# Designing an antibody against a pyridoxamine 5'-phosphate oxidase family protein

The target is a bacterial pyridoxamine 5'-phosphate oxidase family protein: MTTRKGPWSPDQLERFLADTRVPMRLACNGASGHPVIASLWFLSLEDRLWCATQRSARIVSHLTRDPRCAFEIAEDRPPYHGVRGQGRVRIHDERGEPILRRLIERYLGGSDSDFARWLIARAEGETALSIEPRTLLSWDYRERMEGAA

The starting antibody Fv, numbered sequentially along each chain: VH: EVQLQESGPSLVKPSQTLSLTCSVTGDSITSNLWSWIRKFPGNKLEYMGYIDIIGSTYYHPSLKSRISITRDTSKNQYYLQLNSVTTEDTATYYCARAAFSYWGQGTSVTVSS VL: DIVLTQSPATLSVTPGDSVSLSCRASQSVKKVLHWYQQKSHESPRLLIKYANELDSGIPSRFSGSGSGTDFTLSINSVETEDFGMYFCQQPLTDNFTFGGGTKLEIK

Predicted complex (target, then binder):
């Protein structure tokens, strides 16, 4: 049950999420009461947004305590466009390595680089985060910003 | 060819902030994981932390309250800040890329009044 | 933290000797262990990655072995340029750690 706002249709939103390679900015409630933000690779799968991270990462402990989150996936250069939303995170320890390998393929184009090899070498320690979106807001200033150029 | 070079002051007074810059050529700082390591007198190496390809950081627990690693992608540089230094922070500081085949030359920093 | 203990602390050898350096981890690091050489006033130089893979440009007289907690760096027929410090390092966990080092010196 996802509330959708903004100019993009569901198909346009899905295409953007599939095509973009900008990382997600994921916000959650920190232990201090202040929000915390992390940048994570993501992919869209099974009507959820998926990330992978080390099980020991601090964001995992924050999300275990409070699964509520906000997120943004947006180009950081003109023309500005993207999606932001709110949702709930579920932690999937068994999905860590499979999701990590899909993210490596998506963002690095393969597993041959030194960095990709290091990530795979640590894969046993990965967990997957799935985000069930409650709200999704798209925005698209491409036409407006082209006129401003 | 990937090259890293540290720059910054060689002398810092106790209680001040140590600020170092790593300048990277031959690679983008958004394409890998970038680290700070230091070597103390007596040849002991300590890993300090990293900044990854998407800007997330990890810091050694013993330094967590004092350390900050940041970057400027437009300059292809990343930075170390270490607050409230003491003489025990006297060391040679290195920047390095993940898989650790590429290291800077190192910069000696002395903390002394 | 994963503690890496290197032994011996010092090895005195004559050029042409073959040597083995030990690194023991306090818990398993699987095969995620690297070896570095560091000479006076130089940066560390990666020799071996992932326990047994020679890094590009490293002479074949260097080799590595082991997995889990016990690792060995071997130098077959030590040459004069090999004298210096040797460190092991684990990057498996985010709290990367180094061993205390082994000094290889001329006898």
């Amino acid at each position: 049950m996802t509330t959708r706002k903004g100019p993009w249709s569901p198909d346009q939103l899905e295409r953007f999420l599939a095509d973009t390679r900008v990382p997600m900015r994921l916000a959650c409630n920190g232990a201090s009461g202040h929000p915390v933000i992390a940048s994570l690779w993501f992919l869209s799968l099974e009507d959820r947004l998926w990330c992978a991270t080390q099980r020991s990462a601090r964001i995992v402990s924050h999300l275990t305590r409070d699964p509520r989150c906000a997120f943004e996936i947006a180009e950081d250069r003109p023309p500005y466009h993207g999606v932001r939303g709110q949702g709930r995170v579920r932690i999937h320890d068994e999905r860590g390595e499979p999701i990590l390998r899909r993210l490596i393929e998506r963002y690095l184009g393969g597993s041959d680089s030194d960095f990709a090899r290091w990530l795979i070498a640590r894969a046993e320690g990965e967990t997957a985060l799935s985000i069930e979106p409650r709200t999704l807001l798209s925005w698209d200033y491409r036409e407006r910003m082209e006129g401003a150029a | 060819e990937v090259q890293l070079q540290e720059s910054g002051p060689s002398l810092v007074k106790p209680s001040q902030t140590l600020s170092l810059t790593c300048s990277v050529t031959g690679d983008s700082i958004t394409s890998n994981l970038w680290s700070w390591i230091r070597k103390f007198p007596g040849n002991k190496l300590e890993y300090m932390g990293y900044i990854d390809i998407i800007g997330s950081t990890y810091y050694h627990p013993s330094l967590k309250s004092r350390i900050s690693i940041t970057r400027d992608t437009s300059k292809n540089q990343y930075y170390l800040q270490l607050n409230s230094v003491t003489t025990e922070d006297t060391a040679t500081y290195y920047c390095a890329r993940a898989a650790f085949s590429y290291w800077g030359q190192g910069t000696s920093v002395t903390v002394s009044s | 933290d994963i503690v890496l203990t290197q032994s011996p602390a010092t090895l005195s050898v004559t050029p042409g000797d073959s040597v083995s350096l030990s690194c023991r981890a306090s818990q398993s690091v699987k095969k995620v262990l690297h070896w570095y050489q560091q000479k006076s006033h130089e940066s560390p130089r990666l020799l071996i990655k992932y326990a047994n893979e020679l890094d590009s440009g490293i002479p074949s007289r260097f080799s590595g072995s082991g997995s889990g907690t016990d690792f060995t760096l071997s130098i077959n027929s030590v040459e004069t340029e090999d004298f210096g410090m040797y460190f092991c390092q684990q990057p498996l966990t985010d709290n990367f750690t180094f061993g205390g080092g082994t000094k290889l010196e001329i006898k």

All structures and effects on binding here are computed, and none has been tested experimentally.

## The loops facing the target's Asp114 to Ala121

Q: Would you expect light-chain Tyr50Met to destabilise the complex?

A: Yes, the predicted loss is large. In CDR-L2, Tyr50 rests against the target's Arg117 and hydrogen-bonds to the backbone of its Trp118. Methionine, with neither ring nor hydroxyl, trades both for contact with target Ala121. New packing elsewhere apparently cannot compensate, so tyrosine stays.

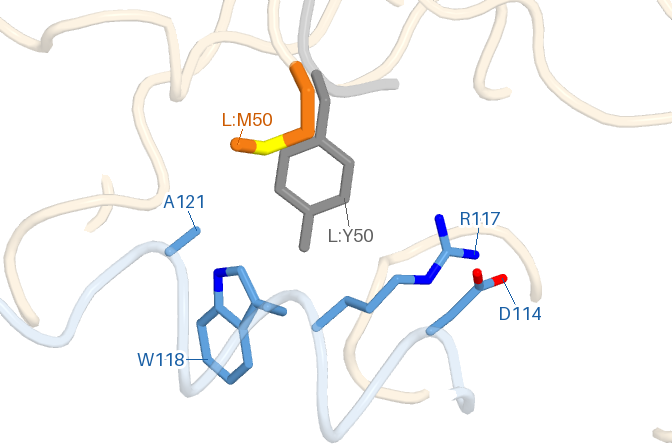
Light-chain Tyr50Met near target Arg117, Trp118 and Ala121, with the old side chain gray, the new one orange and target residues blue. Throughout, dashed lines are the polar contacts of just the one model drawn; only those that persist from model to model count as bonds in the text.

Q: Does heavy-chain Asn32Glu retain, exceed or fall short of the incumbent's binding?

A: It is predicted to exceed it. Asn32, in CDR-H1, only grazes target Phe115, while the longer glutamate lies against it and hydrogen-bonds to its backbone. Heavy-chain Tyr50 and Asp52 gain packing on target Trp118 and Phe115, and heavy-chain Arg97 replaces light-chain Lys49 as the salt-bridge partner of target Asp114. Glu32 is carried forward.

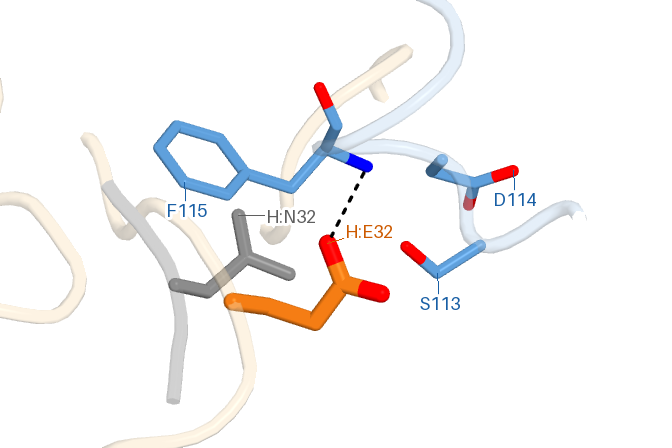
Heavy-chain Asn32Glu beside target Ser113, Asp114 and Phe115.

## CDR-H2 and its partners

Q: Could heavy-chain Ile54Glu + light-chain Asp94Ser boost affinity?

A: No, modelled binding drops sharply. Ile54 covers the target's Pro23, Ser39 and Trp41. Glutamate adds hydrogen bonds to Trp41 but leaves Ser39 and brings charge into a largely nonpolar patch. In CDR-L3, Ser94 reduces a salt bridge with target Arg122 to a hydrogen bond. Either change could be costly, and neither is kept.

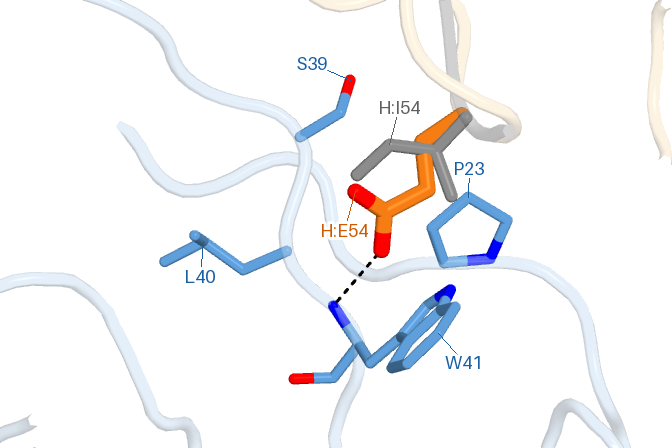
Heavy-chain Ile54Glu among target Pro23, Ser39, Leu40 and Trp41.

Q: Is heavy-chain Ile53Val + Ser56Asn harmful or helpful?

A: Helpful, according to the prediction. The smaller Val53 preserves isoleucine's contact with target Phe115. Ser56 hardly reaches target Ser39, whereas asparagine hydrogen-bonds to its backbone. That bond is a plausible source of the gain, though the changes are not separated here. Both join the incumbent.

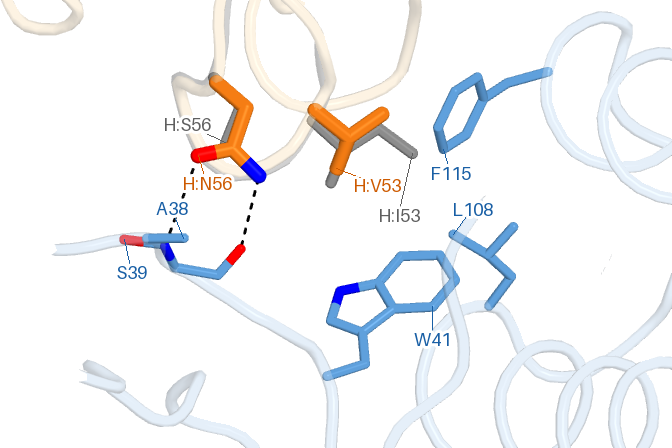
Heavy-chain Ile53Val + Ser56Asn with target Ser39, Trp41 and Phe115.

Q: I'm curious: does heavy-chain Glu32Gln + Asn56Gln hold the target more firmly than the incumbent does?

A: No, it is expected to hold less firmly. Glu32 now packs against target Asp114 and Phe115 and hydrogen-bonds to both backbones, despite sharing Asp114's charge. Neutral glutamine merely brushes them, and heavy-chain Asp52 loses Phe115. Gln56 keeps the bond to target Ser39 and adds packing, so suspicion falls mainly on position 32. The pair is dropped.

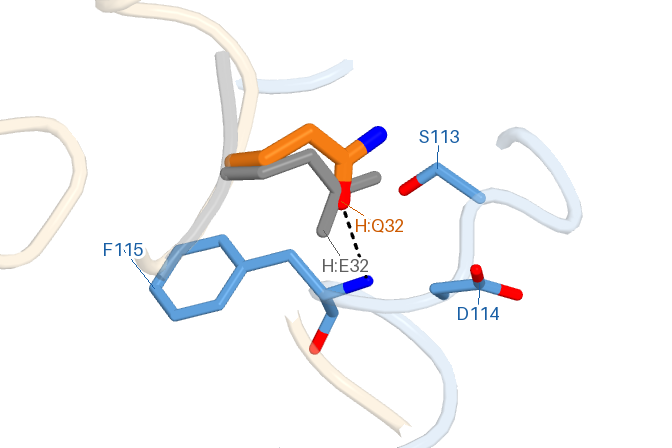
Heavy-chain Glu32Gln beside target Ser113, Asp114 and Phe115.

## The flanks of the target's helix and strand

Q: Where does light-chain Val32Ile stand relative to the incumbent?

A: About level in predicted binding. Isoleucine's extra carbon turns a glancing CDR-L1 contact with target Ala121 into real packing, but covering such a small side chain seems to add little. Valine stays.

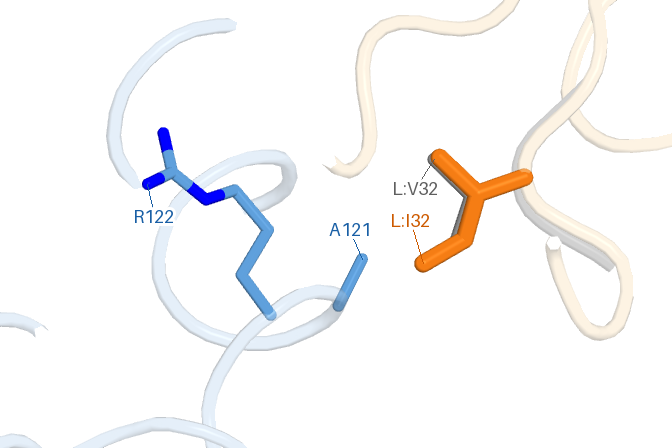
Light-chain Val32Ile near target Ala121 and Arg122.

Q: Would you expect heavy-chain Ile54Phe + Ser101Asp to destabilise the complex?

A: Yes, and heavily so in the model. Phe54 touches the same target residues as isoleucine: Pro23, Ser39, Leu40 and Trp41. In CDR-H3, Ser101 has no lasting target contact, while aspartate puts negative charge near target Asp114. That residue regains light-chain Lys49 but loses heavy-chain Glu32. Repulsion is a reasonable explanation, though the bulkier ring may also matter. Both changes are discarded.

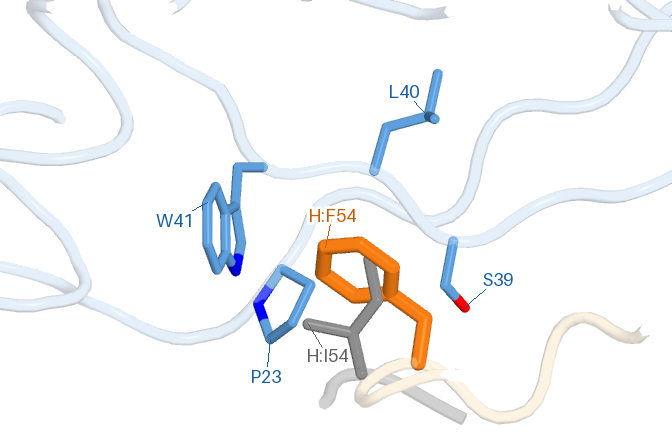
Heavy-chain Ile54Phe against target Pro23, Ser39, Leu40 and Trp41.

Q: Does light-chain Tyr50Arg retain, exceed or fall short of the incumbent's binding?

A: It falls far short in the prediction. Tyrosine now lies across target Arg117 and Ala121. Arginine gives up that packing and sets a positive charge beside Arg117, probably repelling it. Light-chain Glu53 also loses its salt bridge to Arg117, and heavy-chain Glu32 loses its grip on target Asp114. Tyrosine remains.

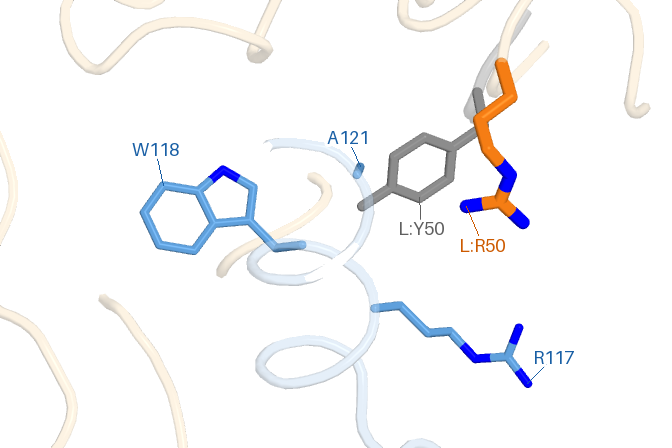
Light-chain Tyr50Arg facing target Arg117, Trp118 and Ala121.

Q: Could light-chain Tyr50Met boost affinity on the present incumbent?

A: No, it is predicted to reduce binding. Methionine keeps contact with target Ala121 but leaves Arg117. Tyrosine has no hydrogen bond to target Trp118 to lose this time, which suggests that its ring against Arg117 matters in itself. The incumbent stands.

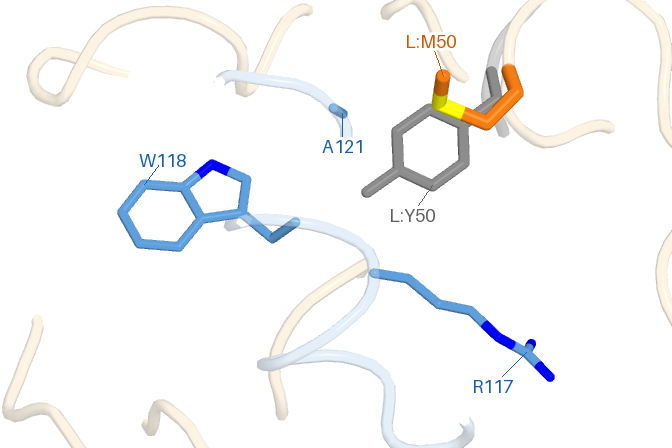
Light-chain Tyr50Met near target Arg117, Trp118 and Ala121.

## CDR-H1 and CDR-L1

Q: Is heavy-chain Glu32Asn + light-chain Lys30Tyr harmful or helpful?

A: Harmful, the model suggests. Returning to Asn32 removes the backbone bonds to target Asp114 and Phe115, along with packing by heavy-chain Tyr50 and Asp52. Tyr30 touches target Glu124 but cannot form lysine's salt bridge. The reversion undoes an earlier gain, so tyrosine's share of the loss is unclear. Neither is kept.

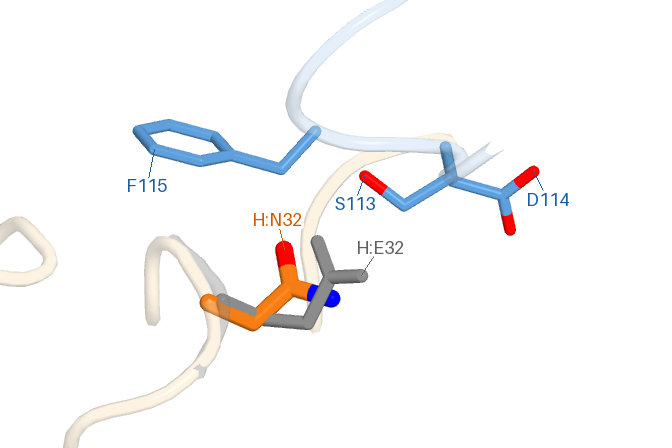
Heavy-chain Glu32Asn beside target Ser113, Asp114 and Phe115.

Q: I wonder, does light-chain Lys30Arg leave the target more firmly bound?

A: No, about as firmly, by prediction. Arginine preserves the salt bridge with target Glu124 and adds packing there, while light-chain Val32 settles against target Ala121. Either positive side chain seems to serve, and lysine stays.

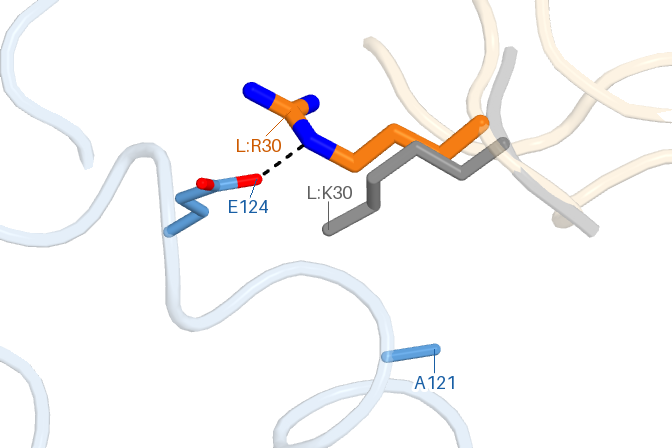
Light-chain Lys30Arg with target Ala121 and Glu124.

Q: Where does heavy-chain Glu32Val stand relative to the incumbent?

A: Far behind in computed binding. Valine still touches target Phe115, but its side chain cannot hydrogen-bond. Heavy-chain Tyr50 and Asp52 lose their packing, and Arg97 loses its salt bridge to target Asp114. Light-chain Lys49 and Tyr50 recover their starting polar contacts, apparently a poor exchange. Glutamate, which seems to help seat its neighbours, is retained.

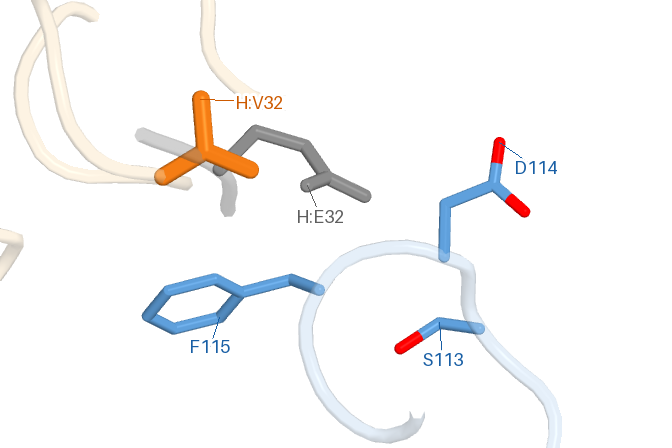
Heavy-chain Glu32Val beside target Ser113, Asp114 and Phe115.

## Around the target's Phe115 and Trp118

Q: Would you expect heavy-chain Asp52Phe + light-chain Val32Ile to destabilise the complex?

A: Yes, the modelled complex is less stable. Phe52 packs against target Phe115, as aspartate already does, while heavy-chain Glu32 loses contact with target Asp114. Ile32 again meets target Ala121. Since that change was about neutral alone, the added ring is the likelier cause, perhaps through crowding. Neither is adopted.

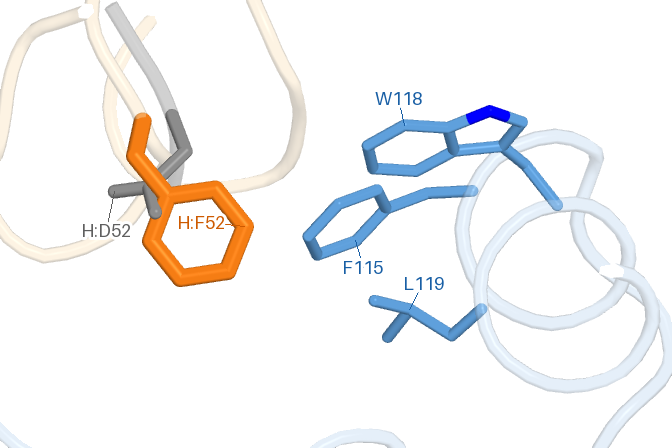
Heavy-chain Asp52Phe near target Phe115, Trp118 and Leu119.

Q: Does heavy-chain Leu33Tyr + Arg97Leu retain, exceed or fall short of the incumbent's binding?

A: It is predicted to fall short. Tyr33 contacts target Phe115 and Trp118, as leucine does. In CDR-H3, Leu97 gives up the salt bridge to target Asp114 and finds no steady replacement. Light-chain Lys49 takes over that pairing, but heavy-chain Glu32 loses Asp114. The missing positive charge may explain the result, although tyrosine cannot be cleared. Both are dropped.

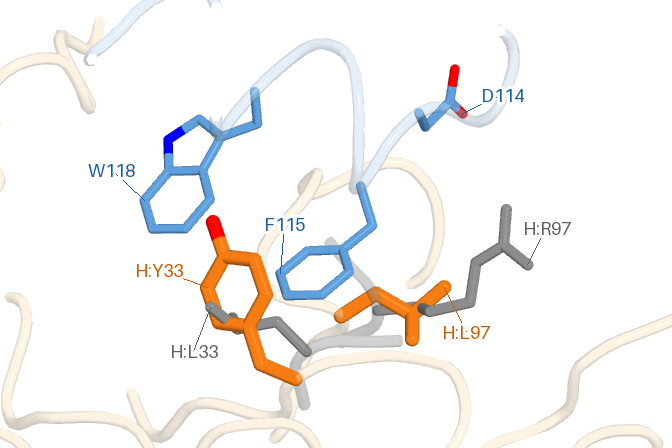
Heavy-chain Leu33Tyr + Arg97Leu with target Asp114, Phe115 and Trp118.

Q: Could light-chain Pro91Ser boost affinity?

A: Yes, it is expected to. In CDR-L3, Pro91 packs against target Trp118 and hydrogen-bonds to it through its own backbone. Serine keeps the bond but not the packing, and heavy-chain Ala99 switches from target Asp114 to Trp118. A smaller, more flexible residue may let the tryptophan settle between the chains, though the contacts alone do not establish this. Ser91 is carried forward.

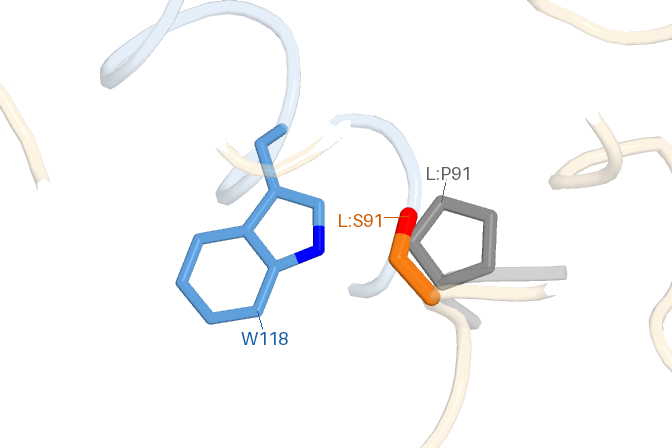
Light-chain Pro91Ser beside target Trp118.

Q: Is heavy-chain Asn56Ser + light-chain Phe96Trp harmful or helpful?

A: Harmful, going by the prediction. Ser56 forfeits asparagine's backbone bond and packing at target Ser39. In CDR-L3, the larger Trp96 still meets target Trp118, but heavy-chain Ala99 no longer does. Heavy-chain Glu32 also loses packing on target Phe115, while Val53 gains target Trp41. The lost bond or the extra bulk could be responsible, and neither change is kept.

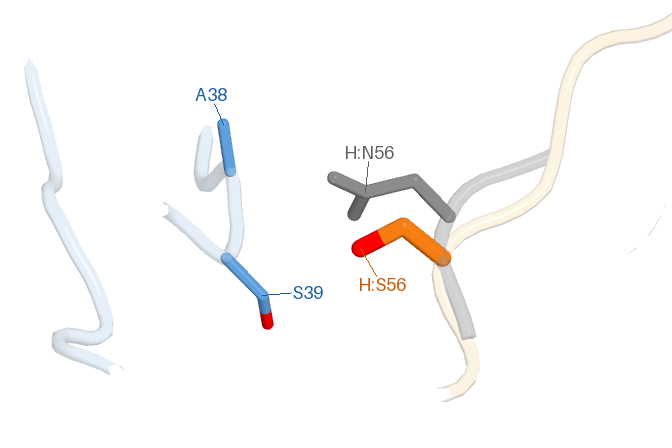
Heavy-chain Asn56Ser near target Ala38 and Ser39.

## What the target wants

The best design carries heavy-chain Asn32Glu + Ile53Val + Ser56Asn and light-chain Pro91Ser. Its interface is confidently modelled, and its predicted binding is far better than at the start.

Its sequence: VH: EVQLQESGPSLVKPSQTLSLTCSVTGDSITSELWSWIRKFPGNKLEYMGYIDVIGNTYYHPSLKSRISITRDTSKNQYYLQLNSVTTEDTATYYCARAAFSYWGQGTSVTVSS VL: DIVLTQSPATLSVTPGDSVSLSCRASQSVKKVLHWYQQKSHESPRLLIKYANELDSGIPSRFSGSGSGTDFTLSINSVETEDFGMYFCQQSLTDNFTFGGGTKLEIK

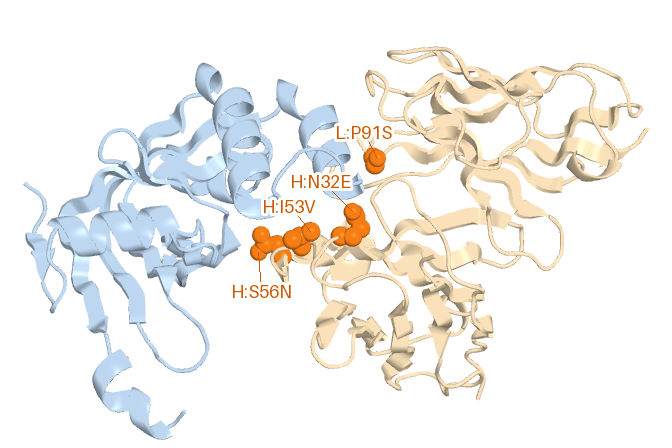
The final complex, with the target pale blue, the binder pale orange and side chains that differ from the start as orange spheres.

The interface centres on the target's helix from Asp114 to Glu124. Its Phe115 meets heavy-chain Glu32, Leu33, Asp52 and Val53. Its Trp118 meets heavy-chain Leu33, Tyr50 and Ala99, plus light-chain Phe96 and the backbone of Ser91. The predictions most clearly favor glutamate at heavy-chain 32 to reach the helix backbone, tyrosine at light-chain 50 to cover target Arg117, and serine over proline at light-chain 91.

Around this core, the favored design pairs opposite charges: heavy-chain Arg97 with target Asp114, and light-chain Glu53, Asp94 and Lys30 with target Arg117, Arg122 and Glu124, respectively. Arginine does about as well as lysine at light-chain 30. At the target's strand, the predictions lean toward a nonpolar isoleucine at heavy-chain 54 and an amide at 56 that reaches the backbone of target Ser39, though both were only varied in pairs.

The predictions argue against positive charge at light-chain 50 and a short nonpolar side chain at heavy-chain 32. More tentatively, since these changes came with partners, they discourage an acid at heavy-chain 101 and larger aromatics at heavy-chain 33, 52 and 54 or light-chain 96. Charge needs judging by position: heavy-chain Glu32 is favored even beside target Asp114, probably because its backbone hydrogen bonding and packing outweigh the repulsion.